# Designing a minibinder against a polyhydroxyalkanoic acid synthase

The target is a protein from Hyphomicrobiales annotated as a polyhydroxyalkanoic acid synthase, and the sequence used may represent just one domain. Its site combines an exposed hydrophobic stretch with neighbouring loops and a helix. All structures and outcomes here are computed predictions, and no binding has been tested experimentally.

Target sequence: MSRNITLSFPHGMTAPEAQQKADAGIRKVFTQYQDKLSSHDIRWTGSHADISVGALGQSLSGTLDIDATNAVVTVALPWLLAPLADKIEGFLKNQGQILLEKK

Starting binder, with 80 residues and four helices: SPITAAEYRRQARTLRATYFILRRIDPDSSSREFFRVMRREAAREPFAELQLRMVDGVEAEADSGTIARPRVAALEFFLN

Predicted complex (target, then binder):
């Protein structure tokens, strides 16, 4: 039905600390790009987040799960964006490395 | 549930946007390969007949030079 992207980022801090940085980083990205998004939301349940973004007339969904050593992100892409999957993955790799690995 | 006319038009705009974005970021890519990928993905949809017709229609627009460039700001900054 859709293409899934899964990325894992070792964070090298405590899980609560990683969660705080991830939440702040994601909200900063939402603010930075809000004029280009039709919607955005992040909702935490413990150390799990449900993330949604509206773009290109599509609703994109993802998750972030933070454990003691890793932050694991998933993104489900609708079929209409499949040719962009590699570019979206590269963007997410770069953002995750900046946010979590350069501490 | 069947796709409304408004939803069909929205999906077609998204398909066109994806075409222009990918062709801009990878100018050496082929239009033929783009539509082959889109057909492969459309065929996996629950009601693939409609999505395959959409892909065929947009490909015809691309081949004839009549494909409309949508005003889509959302992904341009990711892709140059």
């Amino acid at each position: 039905m859709s293409r899934n992207i899964t990325l894992s980022f070792p964070h090298g801090m405590t899980a609560p600390e990683a969660q705080q940085k991830a939440d702040a980083g994601i909200r900063k990205v939402f603010t930075q790009y809000q004029d280009k998004l039709s919607s955005h939301d992040i909702r935490w349940t413990g150390s799990h987040a449900d993330i949604s973004v509206g773009a290109l007339g599509q609703s994109l969904s993802g998750t972030l799960d933070i454990d003691a050593t890793n932050a694991v992100v998933t993104v489900a892409l609708p079929w209409l964006l499949a040719p962009l999957a590699d570019k979206i993955e590269g963007f997410l790799k770069n953002q995750g490395q900046i946010l979590l690995e350069k501490k | 549930s069947p796709i409304t006319a408004a939803e069909y038009r929205r999906q077609a705009r998204t398909l066109r946007a994806t075409y222009f974005i990918l062709r801009r970021i990878d100018p050496d890519s082929s239009s033929r390969e783009f539509f082959r990928v889109m057909r492969r993905e459309a065929a996996r949809e629950p009601f693939a007949e409609l999505q395959l017709r959409m892909v065929d229609g947009v490909e015809a627009e691309a081949d004839s030079g009549t494909i409309a460039r949508p005003r889509v700001a959302a992904l341009e900054f990711f892709l140059n």

Initially, binder helices 1 to 3 gather around the target's hydrophobic stretch, from Trp79 to Leu84. Helix 1 also meets target Leu56 to Gln58, while helix 4 reaches target Tyr33 and Lys36. Each round alters the best binder so far, called the incumbent, and is judged against it.

## The loop before helix 4 and the Trp79 pocket

Round 1 makes the change A74G in the loop before helix 4, where alanine grazes target Lys36 and Leu56. The design ranks higher and becomes the incumbent. Glycine keeps only a faint contact with Lys36, so packing does not explain the gain. Its greater backbone freedom may help the loop settle against the target.

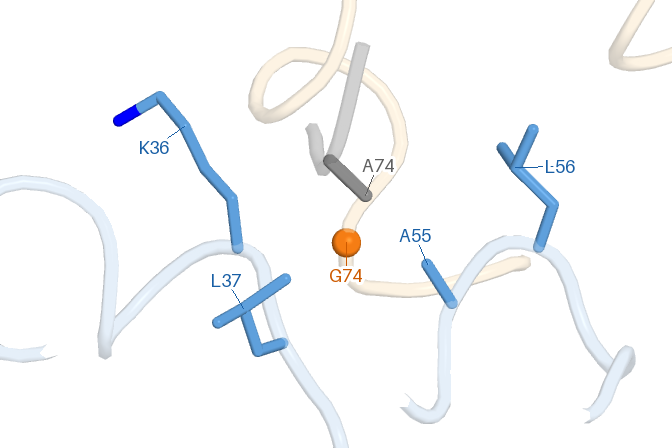
A74G near target Lys36, Leu37, Ala55 and Leu56, with the old side chain in gray, the new in orange and target residues in blue. The close-ups each come from a single predicted structure, whose polar contacts are dashed; the text goes by what most predictions agree on, which may be fewer bonds.

Round 2 tries A42F in helix 2, where the small alanine rests against target Trp79. This design ranks far lower. Phenylalanine still meets Trp79, but binder Glu45 and Gln51 lose it, and binder Thr14 loses its hydrogen bond to the target's Leu56 backbone. A rigid ring probably crowds the pocket around the tryptophan.

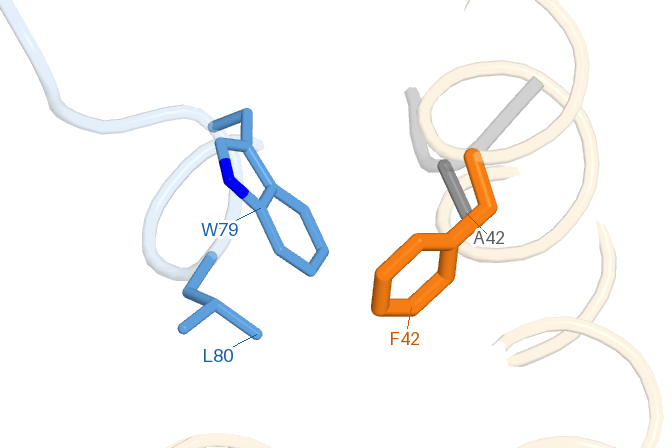
A42F beside target Trp79 and Leu80.

Round 3 combines A17V+E45K+Q51T. Ala17, in helix 1, has no consistent target contact, while loop residue Glu45 and helix 3 residue Gln51 both touch target Trp79. The combination ranks lower and is dropped. Val17 reaches target Leu56, and Lys45 and Thr51 stay on Trp79, but binder Thr14 again loses its bond to Leu56. No one change can be singled out.

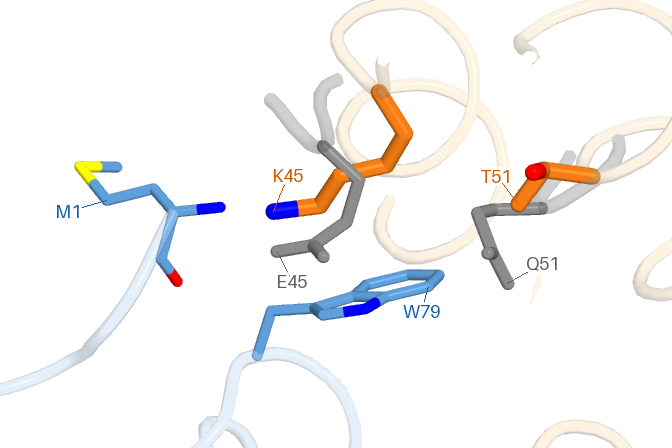
E45K and Q51T with target Met1 and Trp79.

## Helices 1 and 2 along the hydrophobic stretch

Round 4 introduces T14V in helix 1. The threonine hydrogen-bonds to the backbone of target Leu56 and lies against target Gln58 and Leu80. The ranking is about the same, so the incumbent stays. Valine, similar in shape but lacking the hydroxyl, gives up the bond and touches target Gly57, Gln58 and Leu80. Packing seems able to replace that bond, so its loss alone is unlikely to explain rounds 2 and 3.

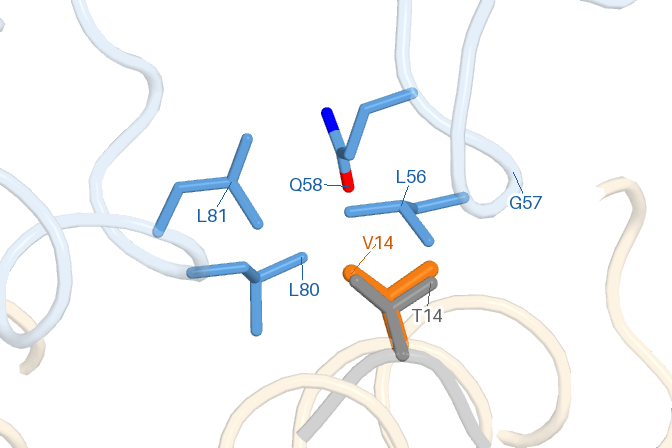
T14V among target Leu56, Gly57, Gln58 and Leu80.

Round 5 replaces the same threonine with a longer side chain, T14L. Again the design ranks level with the incumbent, and Thr14 remains. Leucine touches the same target residues as valine, suggesting room for a little more bulk but no reward for it.

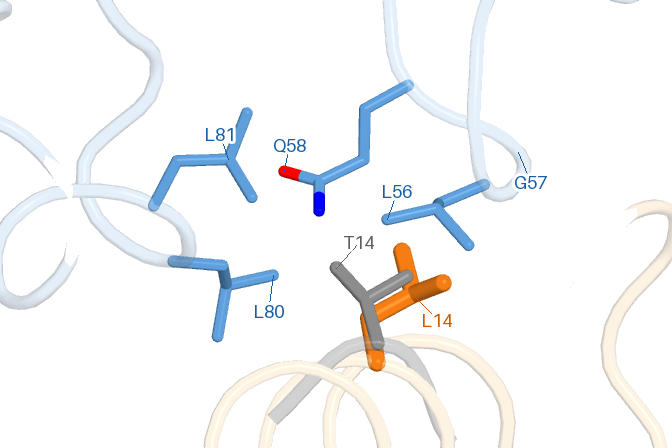
T14L among target Leu56, Gly57, Gln58 and Leu80.

In round 6, F34Y adds a hydroxyl to a helix 2 ring that sits against target Pro83. The ranking hardly moves, and the change is not kept. Tyrosine preserves the ring contact, which is probably what counts here. Elsewhere, binder Arg10 contacts target Gly57 and binder Thr14 bonds to target Gln58, while some hydrophobic contacts slip.

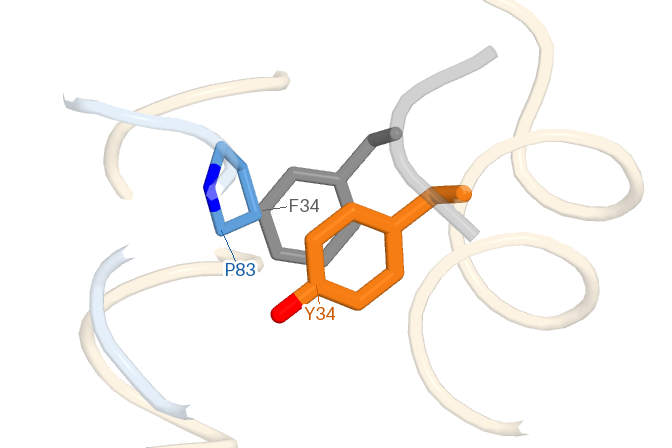
F34Y next to target Pro83.

Round 7 tests V37R, one helical turn along, where valine touches target Ala82 and Pro83. It ranks higher, giving a new incumbent. Arginine maintains the Pro83 contact and hydrogen-bonds to the Ala82 backbone. A long side chain with a polar tip plausibly suits this edge, where it can both pack and reach exposed backbone. The Arg10 and Thr14 contacts seen in round 6 also appear, though they brought no net gain there.

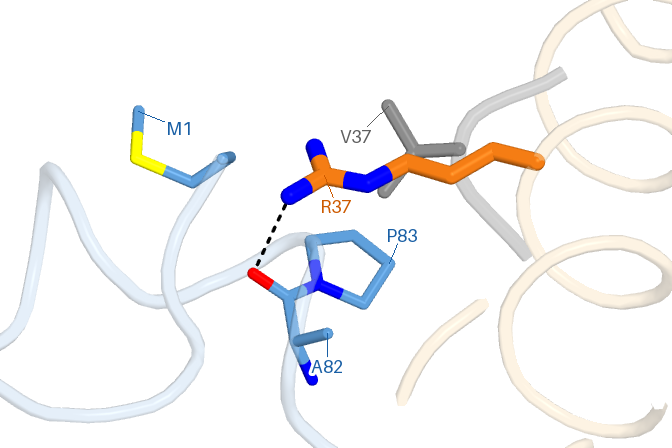
V37R with target Met1, Ala82 and Pro83.

## Packing near Lys36, Trp79 and Leu80

Round 8 makes L75F in helix 4, where leucine only brushes target Leu56. The design ranks about the same and is set aside. Phenylalanine lies against target Lys36, Ala55 and Leu56, showing that broader contact need not improve predicted binding.

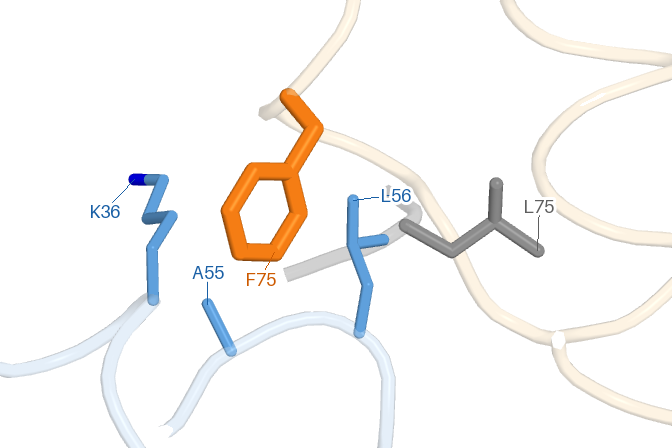
L75F near target Lys36, Ala55 and Leu56, with the old binder overlaid on the new pose.

Round 9 returns to the alanine beside target Trp79 with A42K. The ranking is essentially unchanged, and Ala42 stays. Lysine touches Trp79, binder Phe78 picks up target Leu84 and Ile88, and binder Arg37 loses its hydrogen bond. Size alone therefore cannot explain round 2: flexible lysine can presumably bend away where phenylalanine cannot.

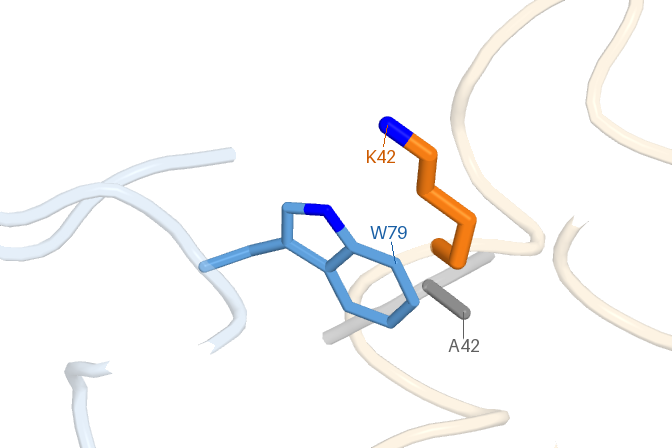
A42K beside target Trp79.

Round 10 tries T18K in helix 1. This threonine hydrogen-bonds to the backbone of target Leu80 and nestles against target Pro83 and Leu84. The variant ranks far lower. Its pose is too uncertain for contacts to be read, but a long, charged side chain likely fits poorly in a snug, mostly hydrophobic spot.

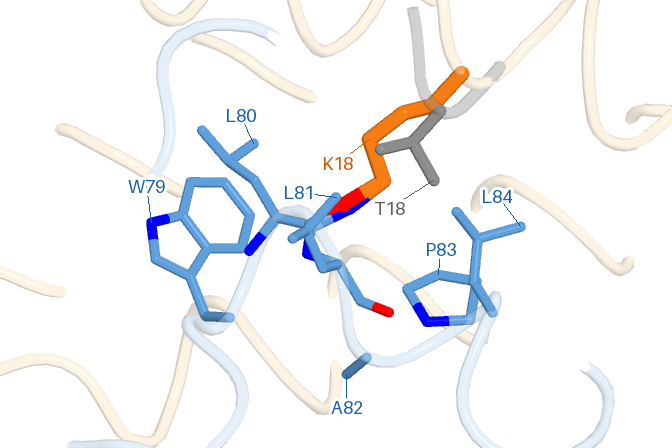
T18K by the target stretch from Trp79 to Leu84.

Round 11 introduces V55W in helix 3, whose valine lies against target Trp79. The result ranks far below the incumbent. The new tryptophan makes no lasting target contact, binder Phe34 loses target Pro83, and binder Arg37 loses its bond to target Ala82. The large ring probably cannot fit and disturbs the neighbouring helix.

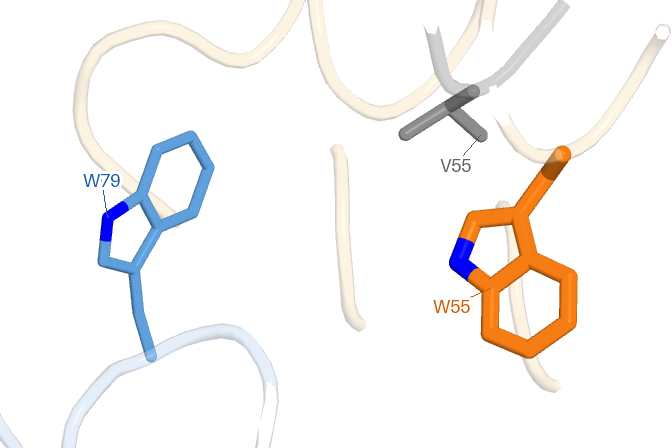
V55W near target Trp79.

Round 12 combines T14Y+E45F+G74I. In the incumbent, Thr14 bonds to target Leu56 and Gln58, Glu45 touches target Trp79 and forms a salt bridge with target Arg3, and Gly74 skims target Lys36 and Leu56. Together the changes rank far lower. Tyr14 bonds to the target's Gly57 backbone instead, Phe45 meets target Met1 and Trp79 without the salt bridge, and Ile74 only grazes Leu56. Binder Ile21 also loses Leu56. Crowding or a stiffer loop could be responsible, but the effects cannot be separated.

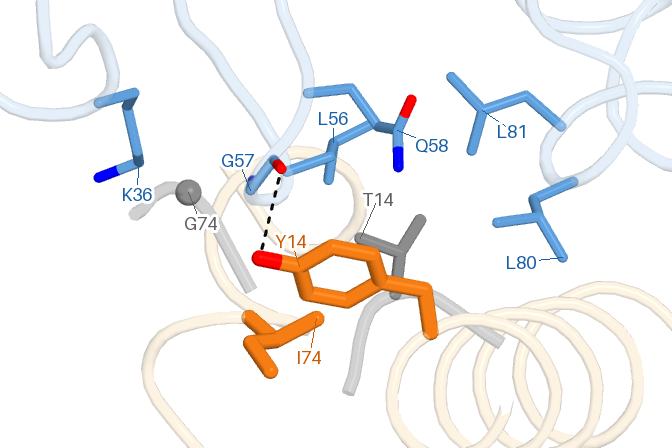
T14Y and G74I with target Lys36, Leu56, Gly57, Gln58 and Leu80.

## The Arg3 and Lys36 edges

Round 13 tests E41G in helix 2. The glutamate forms a salt bridge with target Arg3 and touches target Trp79 and Ala82. The design ranks about level, and Glu41 is retained. Glycine has only fleeting contact with target Met1 and Trp79, and binder Glu45 loses its salt bridge too. These charge pairs may contribute little, or their loss may be offset as binder Arg44 moves away from the like-charged Arg3 and binder Phe78 gains hydrophobic contacts.

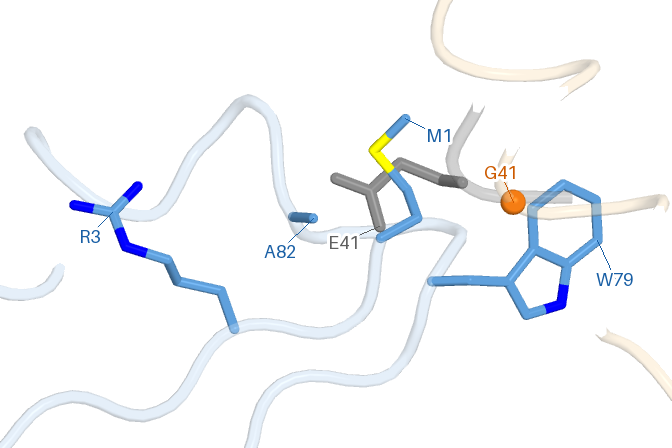
E41G with target Met1, Arg3, Trp79 and Ala82.

Round 14 makes L22S+F47K+A73K. Leu22, in helix 1, grazes target Pro83, and loop residue Phe47 has no regular target contact. Ala73, before helix 4, touches target Ser38 and forms a backbone-to-backbone hydrogen bond with target Leu56. The trio ranks higher, and all three enter the incumbent. Lys73 keeps the bond and extends along target Lys36, Leu37 and Ser38, while Ser22 and Lys47 make no steady target contact. Lys73 is thus a plausible contributor, although making the other two positions polar may also help.

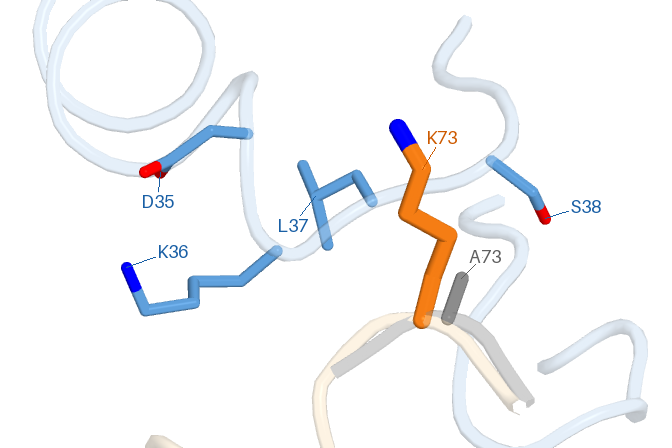
A73K along target Asp35, Lys36, Leu37 and Ser38.

Round 15 tries F77L in helix 4, where the ring lies against target Tyr33, Lys36 and Phe91. The ranking holds steady, so Phe77 stays. Leucine loses Phe91 but keeps the other two, suggesting that a smaller hydrophobic side chain is enough.

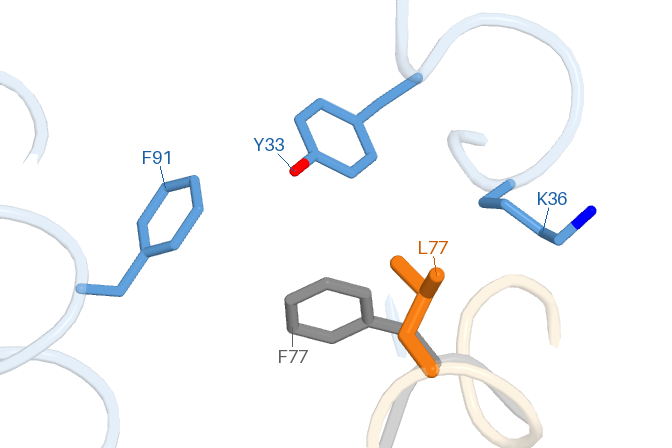
F77L with target Tyr33, Lys36 and Phe91.

Round 16 combines S22L+Q51I+K73D. Ser22 makes no steady contact, Gln51 touches target Trp79, and Lys73 spans target Lys36 to Ser38 while bonding to target Leu56. This design ranks far lower and is discarded. Leu22 brushes target Pro83 and Leu84, and Ile51 stays on Trp79, but Asp73 loses its hold on the target, backbone bond included. Short, negative aspartate is the likeliest cause, perhaps because target Asp35 is nearby, though it is not tested alone.

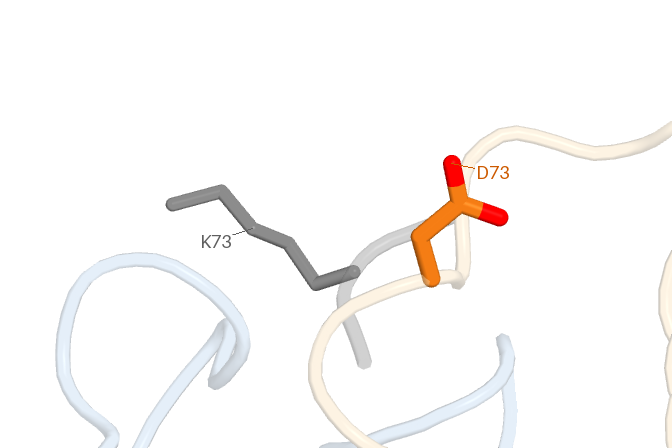
K73D, with the old binder overlaid on the new pose and no target residue close enough to draw.

## The whole interface

The best design comes from round 14 and carries L22S+V37R+F47K+A73K+A74G. It ranks far higher than the start, with a confidently predicted interface in which binder Gly74 also forms a backbone-to-backbone hydrogen bond with target Lys36.

Final binder: SPITAAEYRRQARTLRATYFISRRIDPDSSSREFFRRMRREAAREPKAELQLRMVDGVEAEADSGTIARPRVKGLEFFLN

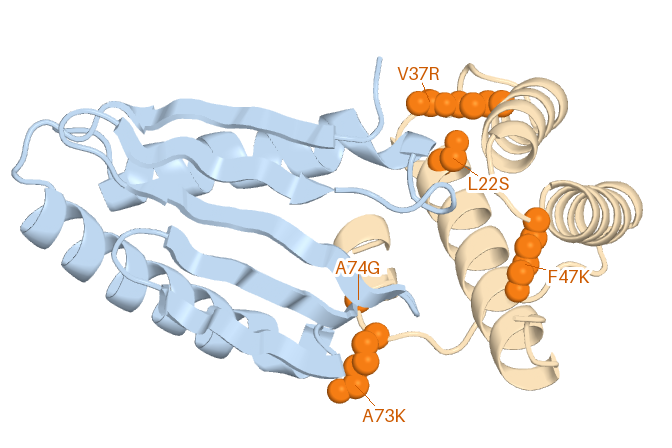
The final complex, with the target in pale blue, the binder in pale orange and side chains that differ from the start as orange spheres.

The predictions favor a close fit around the target's Trp79 to Leu84 stretch. Binder Met38, Ala42, Met54 and Val55 cradle Trp79, with position 42 accepting a small or flexible side chain and position 55 best left compact. Thr18 supplies a small hydrogen-bonding group by the Leu80 backbone. Beside Pro83, either phenylalanine or tyrosine serves at binder position 34, and arginine outranks valine at 37.

On the target's Lys36 and Leu56 side, the predictions favor a binder loop that pairs with the target backbone, with glycine at 74 and, less certainly, lysine at 73. Binder position 14 accepts threonine, valine or leucine, and position 77 phenylalanine or leucine. The salt bridges to target Arg3 appear optional. The clearest things to avoid are bulky rings at binder positions 42 and 55 and lysine at 18, with aspartate at 73 also suspect.